The site on this cupin domain-containing protein from Pseudomonadota posed a problem of mixed chemistry. Its strands and loops put hydrophobic side chains, acidic groups and exposed backbone close together, and a binder had to cover the greasy parts without leaving polar groups buried and unpaired. The binder here was a nanobody. All structures and binding outcomes below came from a structure prediction model, and none was measured.

Target sequence: MFGAGAVMAADVPADSQLVQRSADLPAVAGSAEVFTGKVQVQNLSDPLPGMPVTSAYVIFEPGARSFWHTHPVGQTLIIVEGEGRSGVYGEKVSVLRKGDVVVCPKGVKHFHGAAPDQRMVQMTITAFDEQGSNVEWMEEVTDEQYLNTEE

Starting nanobody: EVQLVESGGGLVQPGGSLRLSCAASGRPLSQYLMAWFRQAPGQEREFVAGISRTGGYILYADSVRGRFTNSRDNSKNTLYLQMNSLRAEDTAVYYCAAGYNNDLYNNKEAKFYDYWGQGTLVTVSS

Numbering runs sequentially along each chain, rather than by an antibody scheme. Every mutation was made in the nanobody, on the best design so far, called the baseline.

## Design 1: position 103

Asp103 to Ala, in CDR3, improved the modelled interface. The aspartate had only grazed a largely hydrophobic patch that included the target's Phe35, Val41 and Val58. Alanine made no steady contact, although the binder's Asn101 now packed against target Val41. The likely benefit was the removal of a charge that was costly to shield from water. This became the baseline.

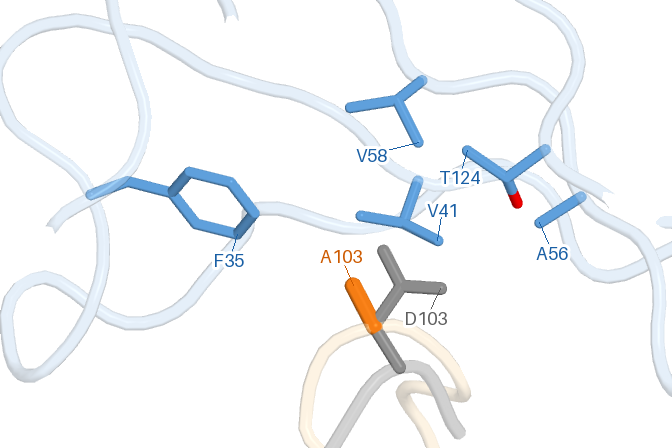
Asp103 to Ala near target Phe35, Val41 and Val58, with the old side chain gray, the new one orange and target residues blue. The close-ups each come from a single predicted structure, whose polar contacts are dashed; the discussion ignores those that don't recur across predictions.

## Design 2: position 108

Lys108 to Pro, in CDR3, had a negative predicted effect. Lysine had hydrogen-bonded to the backbone of the target's Gln131, whereas proline, which has no donor, found no lasting contact. The pose shifted, and the binder's Asn101 left target Val41. The baseline kept lysine.

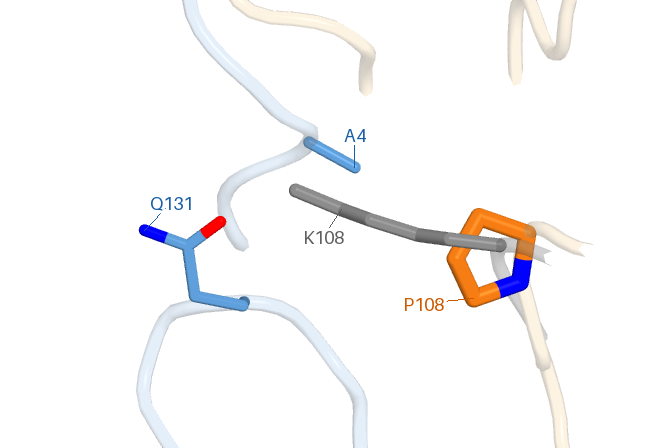
Lys108 to Pro, with target Ala4 and Gln131.

## Design 3: position 52

With Ser52 to Glu, in CDR2, the modelled interface deteriorated. Serine had hydrogen-bonded to the target's Asp46 and rested against Pro47. Glutamate touched both, but traded that bond for a probably repulsive pairing of negative charges. The binder's Tyr57 also lost its bond to the backbone of target Asp129. Serine stayed.

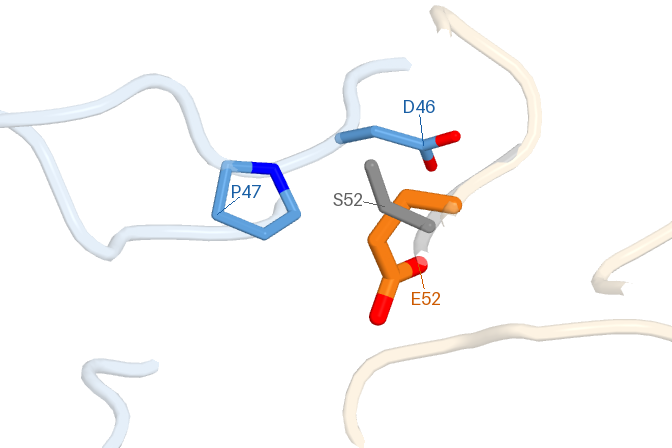
Ser52 to Glu beside target Asp46 and Pro47.

## Design 4: position 112

Phe112 to Leu, in CDR3, left the modelled interface about the same. The ring had packed against the target's Val34, and leucine did not hold that contact. New packing of binder Thr54 on target Val12, and binder Tyr100 on target Asn43, may have compensated. The mutation was not adopted.

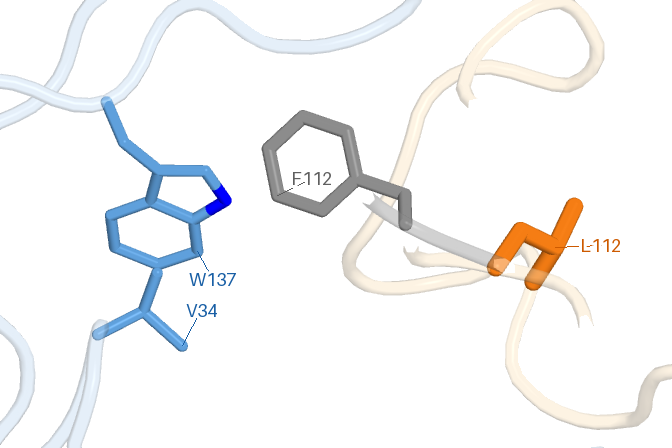
Phe112 to Leu, with target Val34 and Trp137.

## Design 5: positions 100, 102 and 105

Tyr100 to Met, Asn102 to Gly and Tyr105 to Gln, all in CDR3, together had a negative predicted effect. Methionine still packed on the target's Val28 but lost tyrosine's packing and hydrogen bond at Pro26. Glycine gave up asparagine's bond to target Thr54, while position 105 remained marginal. The pose moved, and binder residues 100 and 103 made backbone bonds to target Asn43. No single mutation could be blamed, and all were dropped.

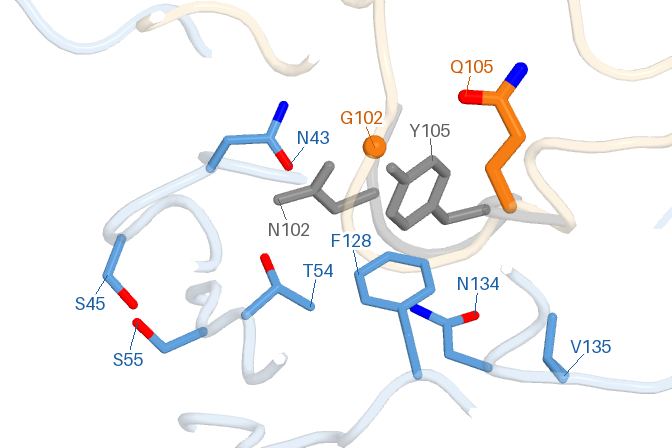
Tyr105 to Gln and Asn102 to Gly, with target Asn43, Thr54, Phe128, Asn134 and Val135.

## Design 6: positions 30, 103 and 108

Ser30 to Val in CDR1, with Ala103 to Pro and Lys108 to Phe in CDR3, made the modelled interface deteriorate sharply. Of the original residues, only lysine had a steady contact, with the backbone of target Gln131. Proline may have strained the loop, but the model could not place this binder reliably, so the cause remained open. The baseline stood.

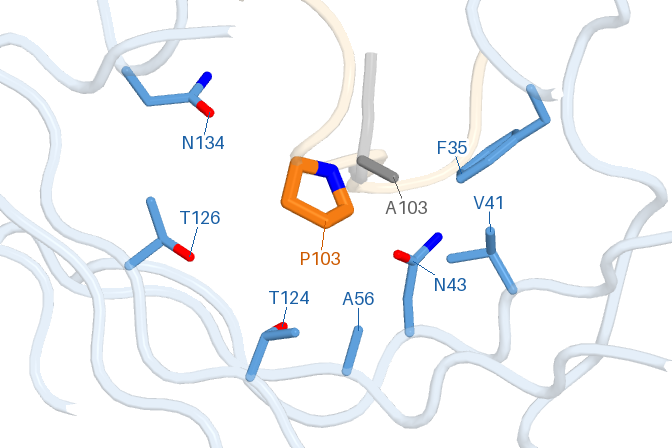
Ala103 to Pro, with target Phe35, Val41, Asn43 and Asn134.

## Design 7: position 106

For Asn106 to Leu, in CDR3, the predicted effect was negative. Asparagine had brushed the target's Asn134 and Val135, and leucine, in a shifted pose, merely brushed Gly132 and Asn134. Such faint contacts did not explain the result. Leucine was discarded.

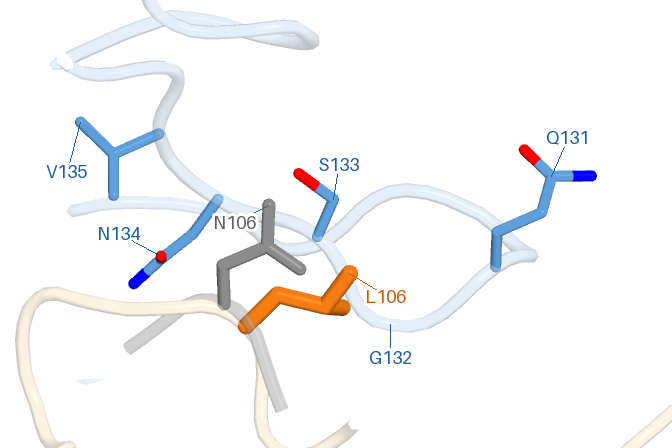
Asn106 to Leu along the target loop from Gln131 to Val135.

## Design 8: position 56

Gly56 to Ser, in CDR2, was predicted to be roughly neutral. Where glycine had hardly touched the target, serine hydrogen-bonded to the backbone of its Pro47. However, binder Ser52 moved its packing from target Pro47 to Asp46, and binder Tyr57 lost its bond to target Asp129. Gains and losses apparently cancelled, and glycine remained.

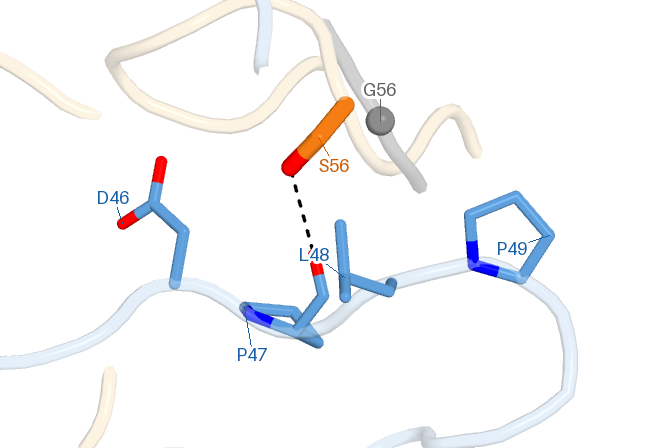
Gly56 to Ser beside target Asp46, Pro47, Leu48 and Pro49.

## Design 9: position 54

The modelled interface was essentially unchanged by Thr54 to Tyr, in CDR2. Threonine had bonded to the target's Asp46 through both side chain and backbone. Tyrosine kept the backbone bond and lay against target Asp11, Leu18 and Gln20. Broader packing seemed to offset the lost bond, but threonine was retained.

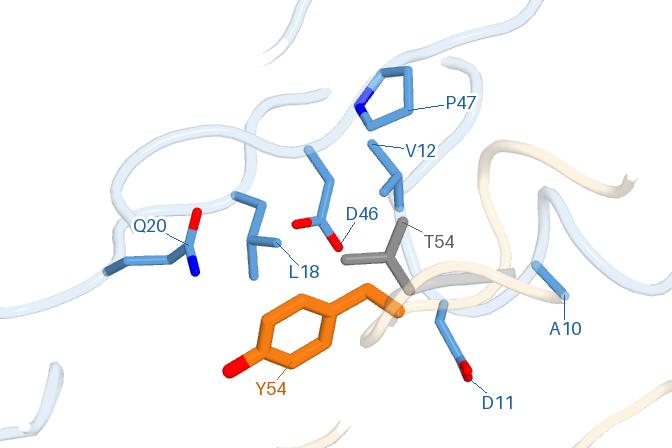
Thr54 to Tyr, with target Asp11, Leu18, Gln20 and Asp46.

## Design 10: positions 101, 104 and 107

Asn101 to Phe, Leu104 to Gly and Asn107 to Val, all in CDR3, jointly improved the modelled interface. Position 101 lost its packing on the target's Val41, and position 104 stayed peripheral. Val107 packed against target Gly132 and formed a backbone-to-backbone hydrogen bond with it, where asparagine had scarcely made contact.

The pose also shifted. Binder Asn102 gained packing on target Val28 and a bond to the backbone of Ala29, while binder Tyr57, Leu59 and Lys108 lost contacts around the target's Asp129 to Gly132. Glycine's flexibility may have helped the loop resettle, but the credit belonged to the set, which became the baseline.

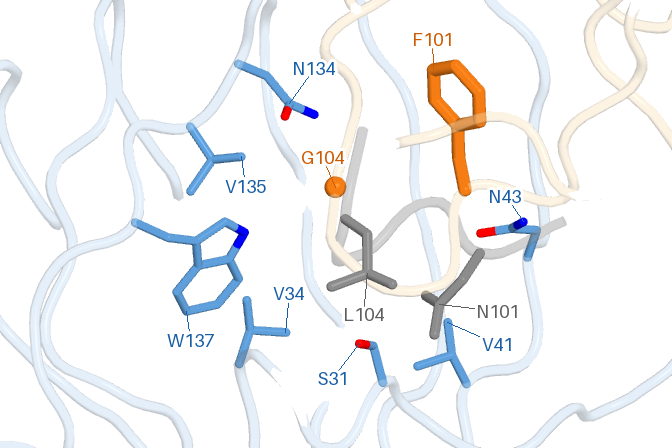
Leu104 to Gly and Asn101 to Phe, with target Val41, Asn43, Asn134, Val135 and Trp137.

## Design 11: position 103

Ala103 to Tyr had no clear predicted effect. In the new pose, alanine's backbone had hydrogen-bonded to the target's Trp137. Tyrosine exchanged this for packing on target Ser31 and Val34, which suggested there was room for a large uncharged side chain. Alanine was kept.

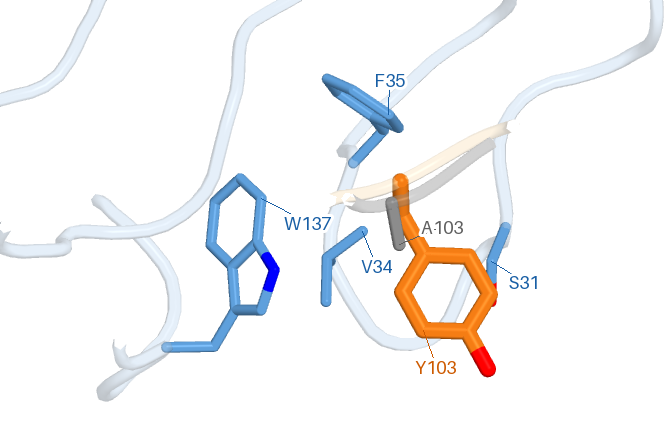
Ala103 to Tyr, with target Ser31, Val34, Phe35 and Trp137.

## Design 12: position 52

After Ser52 to Tyr, the modelled interface deteriorated. The ring packed against the target's Asp46, Pro47 and Phe128, but serine's bond to Asp46 was gone. Binder Arg53 lost its bond to the backbone of target Ser45, and a new salt bridge from binder Arg72 to target Asp11 did not rescue the design. Taken with the glutamate result, this suggested a need for a small hydrogen-bond donor, and serine stayed.

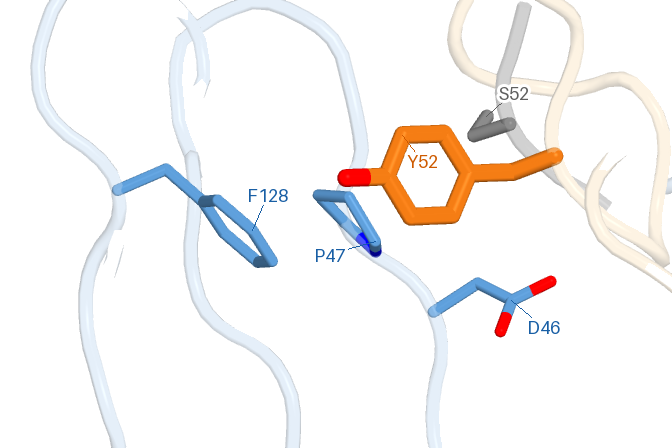
Ser52 to Tyr against target Asp46, Pro47 and Phe128.

## Design 13: positions 103, 104 and 107

The reversions Ala103 to Asp, Gly104 to Leu and Val107 to Asn had a strongly negative predicted effect. Leucine packed on the target's Trp137, but position 103 lost its backbone bond to that residue and position 107 let go of target Gly132. As the pose moved, binder Asn102 left target Val28, Ala29 and Val41 for Thr54. Phe101 was still present, so it evidently could not sustain the earlier gain alone. The baseline was unchanged.

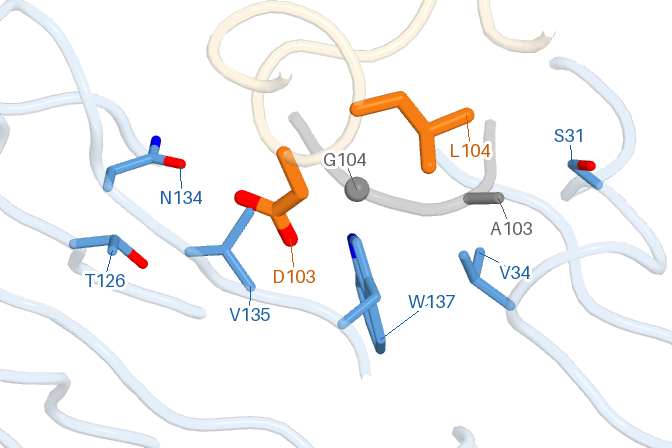
Ala103 to Asp and Gly104 to Leu near target Asn134, Val135 and Trp137, with the old binder laid onto the new pose.

## Design 14: position 108

Lys108 to Phe, this time alone, caused the modelled interface to deteriorate. Lysine had packed against and hydrogen-bonded to the target's Gln131. The ring spread over target Gln131, Gly132 and Ser133 without bonding, and binder Asn102 and Ala103 lost their bonds to target Ala29 and Trp137. As with proline, the missing donor was a plausible cause. Lysine remained.

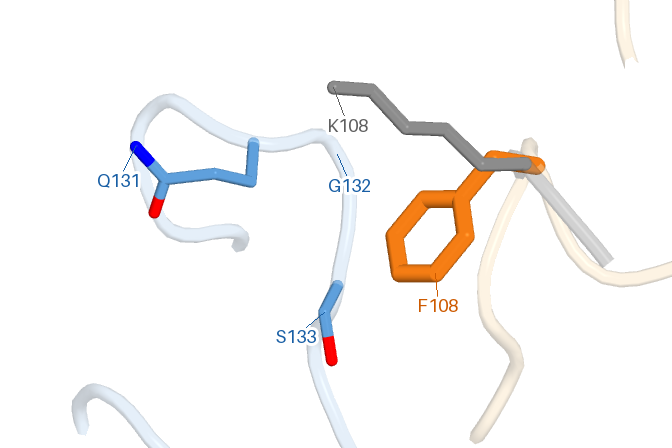
Lys108 to Phe beside target Gln131, Gly132 and Ser133.

## Design 15: position 100

The predicted effect of Tyr100 to Glu was negative. Tyrosine had packed on the target's Pro26, Val28 and Asn43 and hydrogen-bonded to the backbones of Pro26 and Asn43. Glutamate retained only the Val28 packing and the bond from its own backbone to Asn43. A carboxylate was probably a poor substitute for a ring and hydroxyl on this partly hydrophobic surface, and it was rejected.

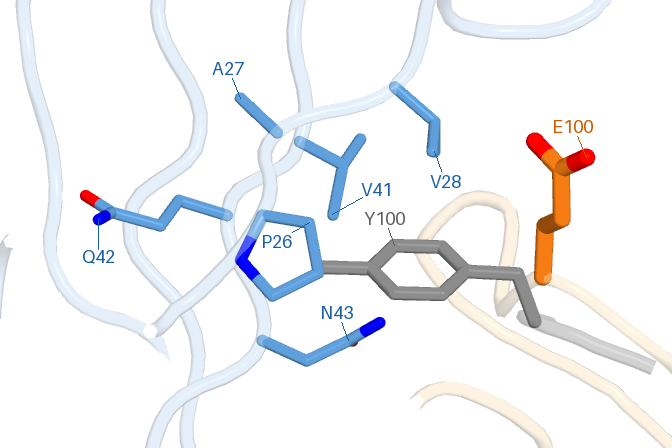
Tyr100 to Glu, with target Pro26, Val28 and Asn43.

## Design 16: position 103

When Ala103 to Asp was made by itself, the modelled interface deteriorated. Aspartate sat against the target's Phe35, the backbone bond to target Trp137 disappeared, and binder Asn102 lost its hold on target Val28, Ala29 and Val41. Since tyrosine had been tolerated, charge was a likelier problem than size. The loss was smaller than in design 13, implying that the other reversions had contributed there. Alanine stayed.

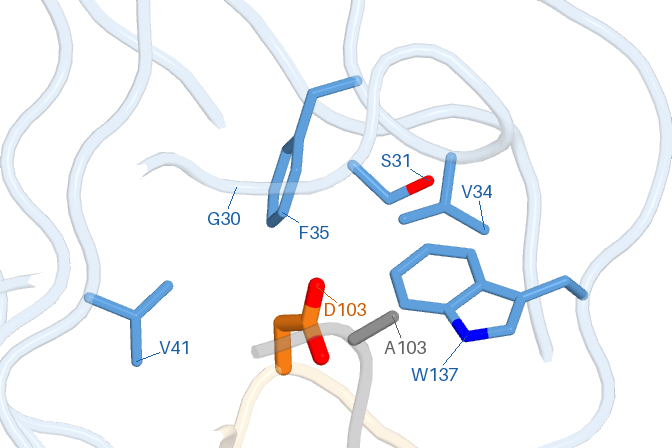
Ala103 to Asp, with target Val34, Phe35, Val41 and Trp137.

## Design 17: position 59

Leu59 to Glu, in CDR2, was strongly negative in its predicted effect. Leucine had only skimmed the target's Glu130, Gln131 and Gly132, and glutamate just reached Glu130. Binder Asn102, Ala103 and Lys108 all lost contacts. Repulsion from target Glu130 was plausible, though so light a contact did not fully explain so large a loss. Leucine was kept.

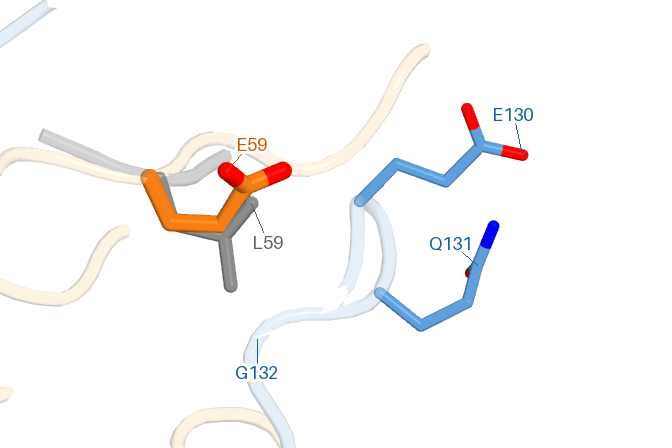
Leu59 to Glu near target Glu130, Gln131 and Gly132.

## Design 18: position 106

With Asn106 to His, the modelled interface improved. Asparagine had sat loosely by the target's Gly132, Ser133 and Val135. Histidine packed against Val135 and hydrogen-bonded to its backbone, although binder Tyr100 lost its packing on target Pro26. The ring probably helped by supplying both surface and a polar group, whereas leucine, tried on an earlier baseline, offered only surface. Histidine was adopted.

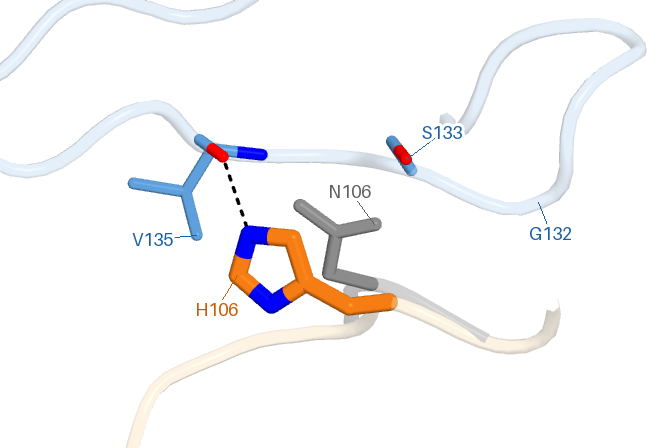
Asn106 to His beside target Gly132, Ser133 and Val135.

## What the predictions favored

Design 18 was the best overall, with a confidently modelled interface that was predicted to be far better than the starting one. It carried Asn101 to Phe, Asp103 to Ala, Leu104 to Gly, Asn106 to His and Asn107 to Val.

Final nanobody: EVQLVESGGGLVQPGGSLRLSCAASGRPLSQYLMAWFRQAPGQEREFVAGISRTGGYILYADSVRGRFTNSRDNSKNTLYLQMNSLRAEDTAVYYCAAGYFNAGYHVKEAKFYDYWGQGTLVTVSS

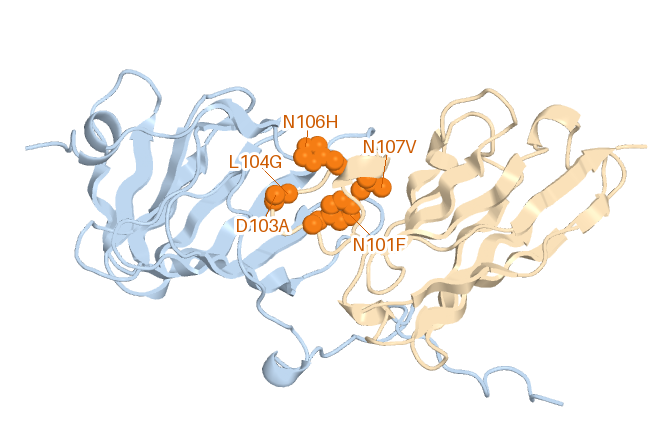
The final complex, with the target pale blue, the binder pale orange and side chains that differ from the start as orange spheres.

The predictions favored hydrogen-bond donors around the target's Asp46, supplied in CDR2 by a small Ser52, a salt-bridging Arg53 and Thr54, with Tyr57 packing on target Pro47 and Phe128. In CDR3, they favored an aromatic donor at 100 against target Val28 and Asn43, Asn102 reaching the backbone of target Ala29, and an uncharged residue at 103.

Along the target's Gln131 to Val135 loop, the preferred residues combined packing with hydrogen bonds. Binder Tyr105 and Val107 bonded through their backbones, and His106 and Lys108 through their side chains. Phe101, Gly104 and Val107 were supported only as a group.

The predictions disfavored acidic side chains at binder positions 52, 59, 100 and 103, bulk at 52, and purely hydrophobic replacements at 106 and 108.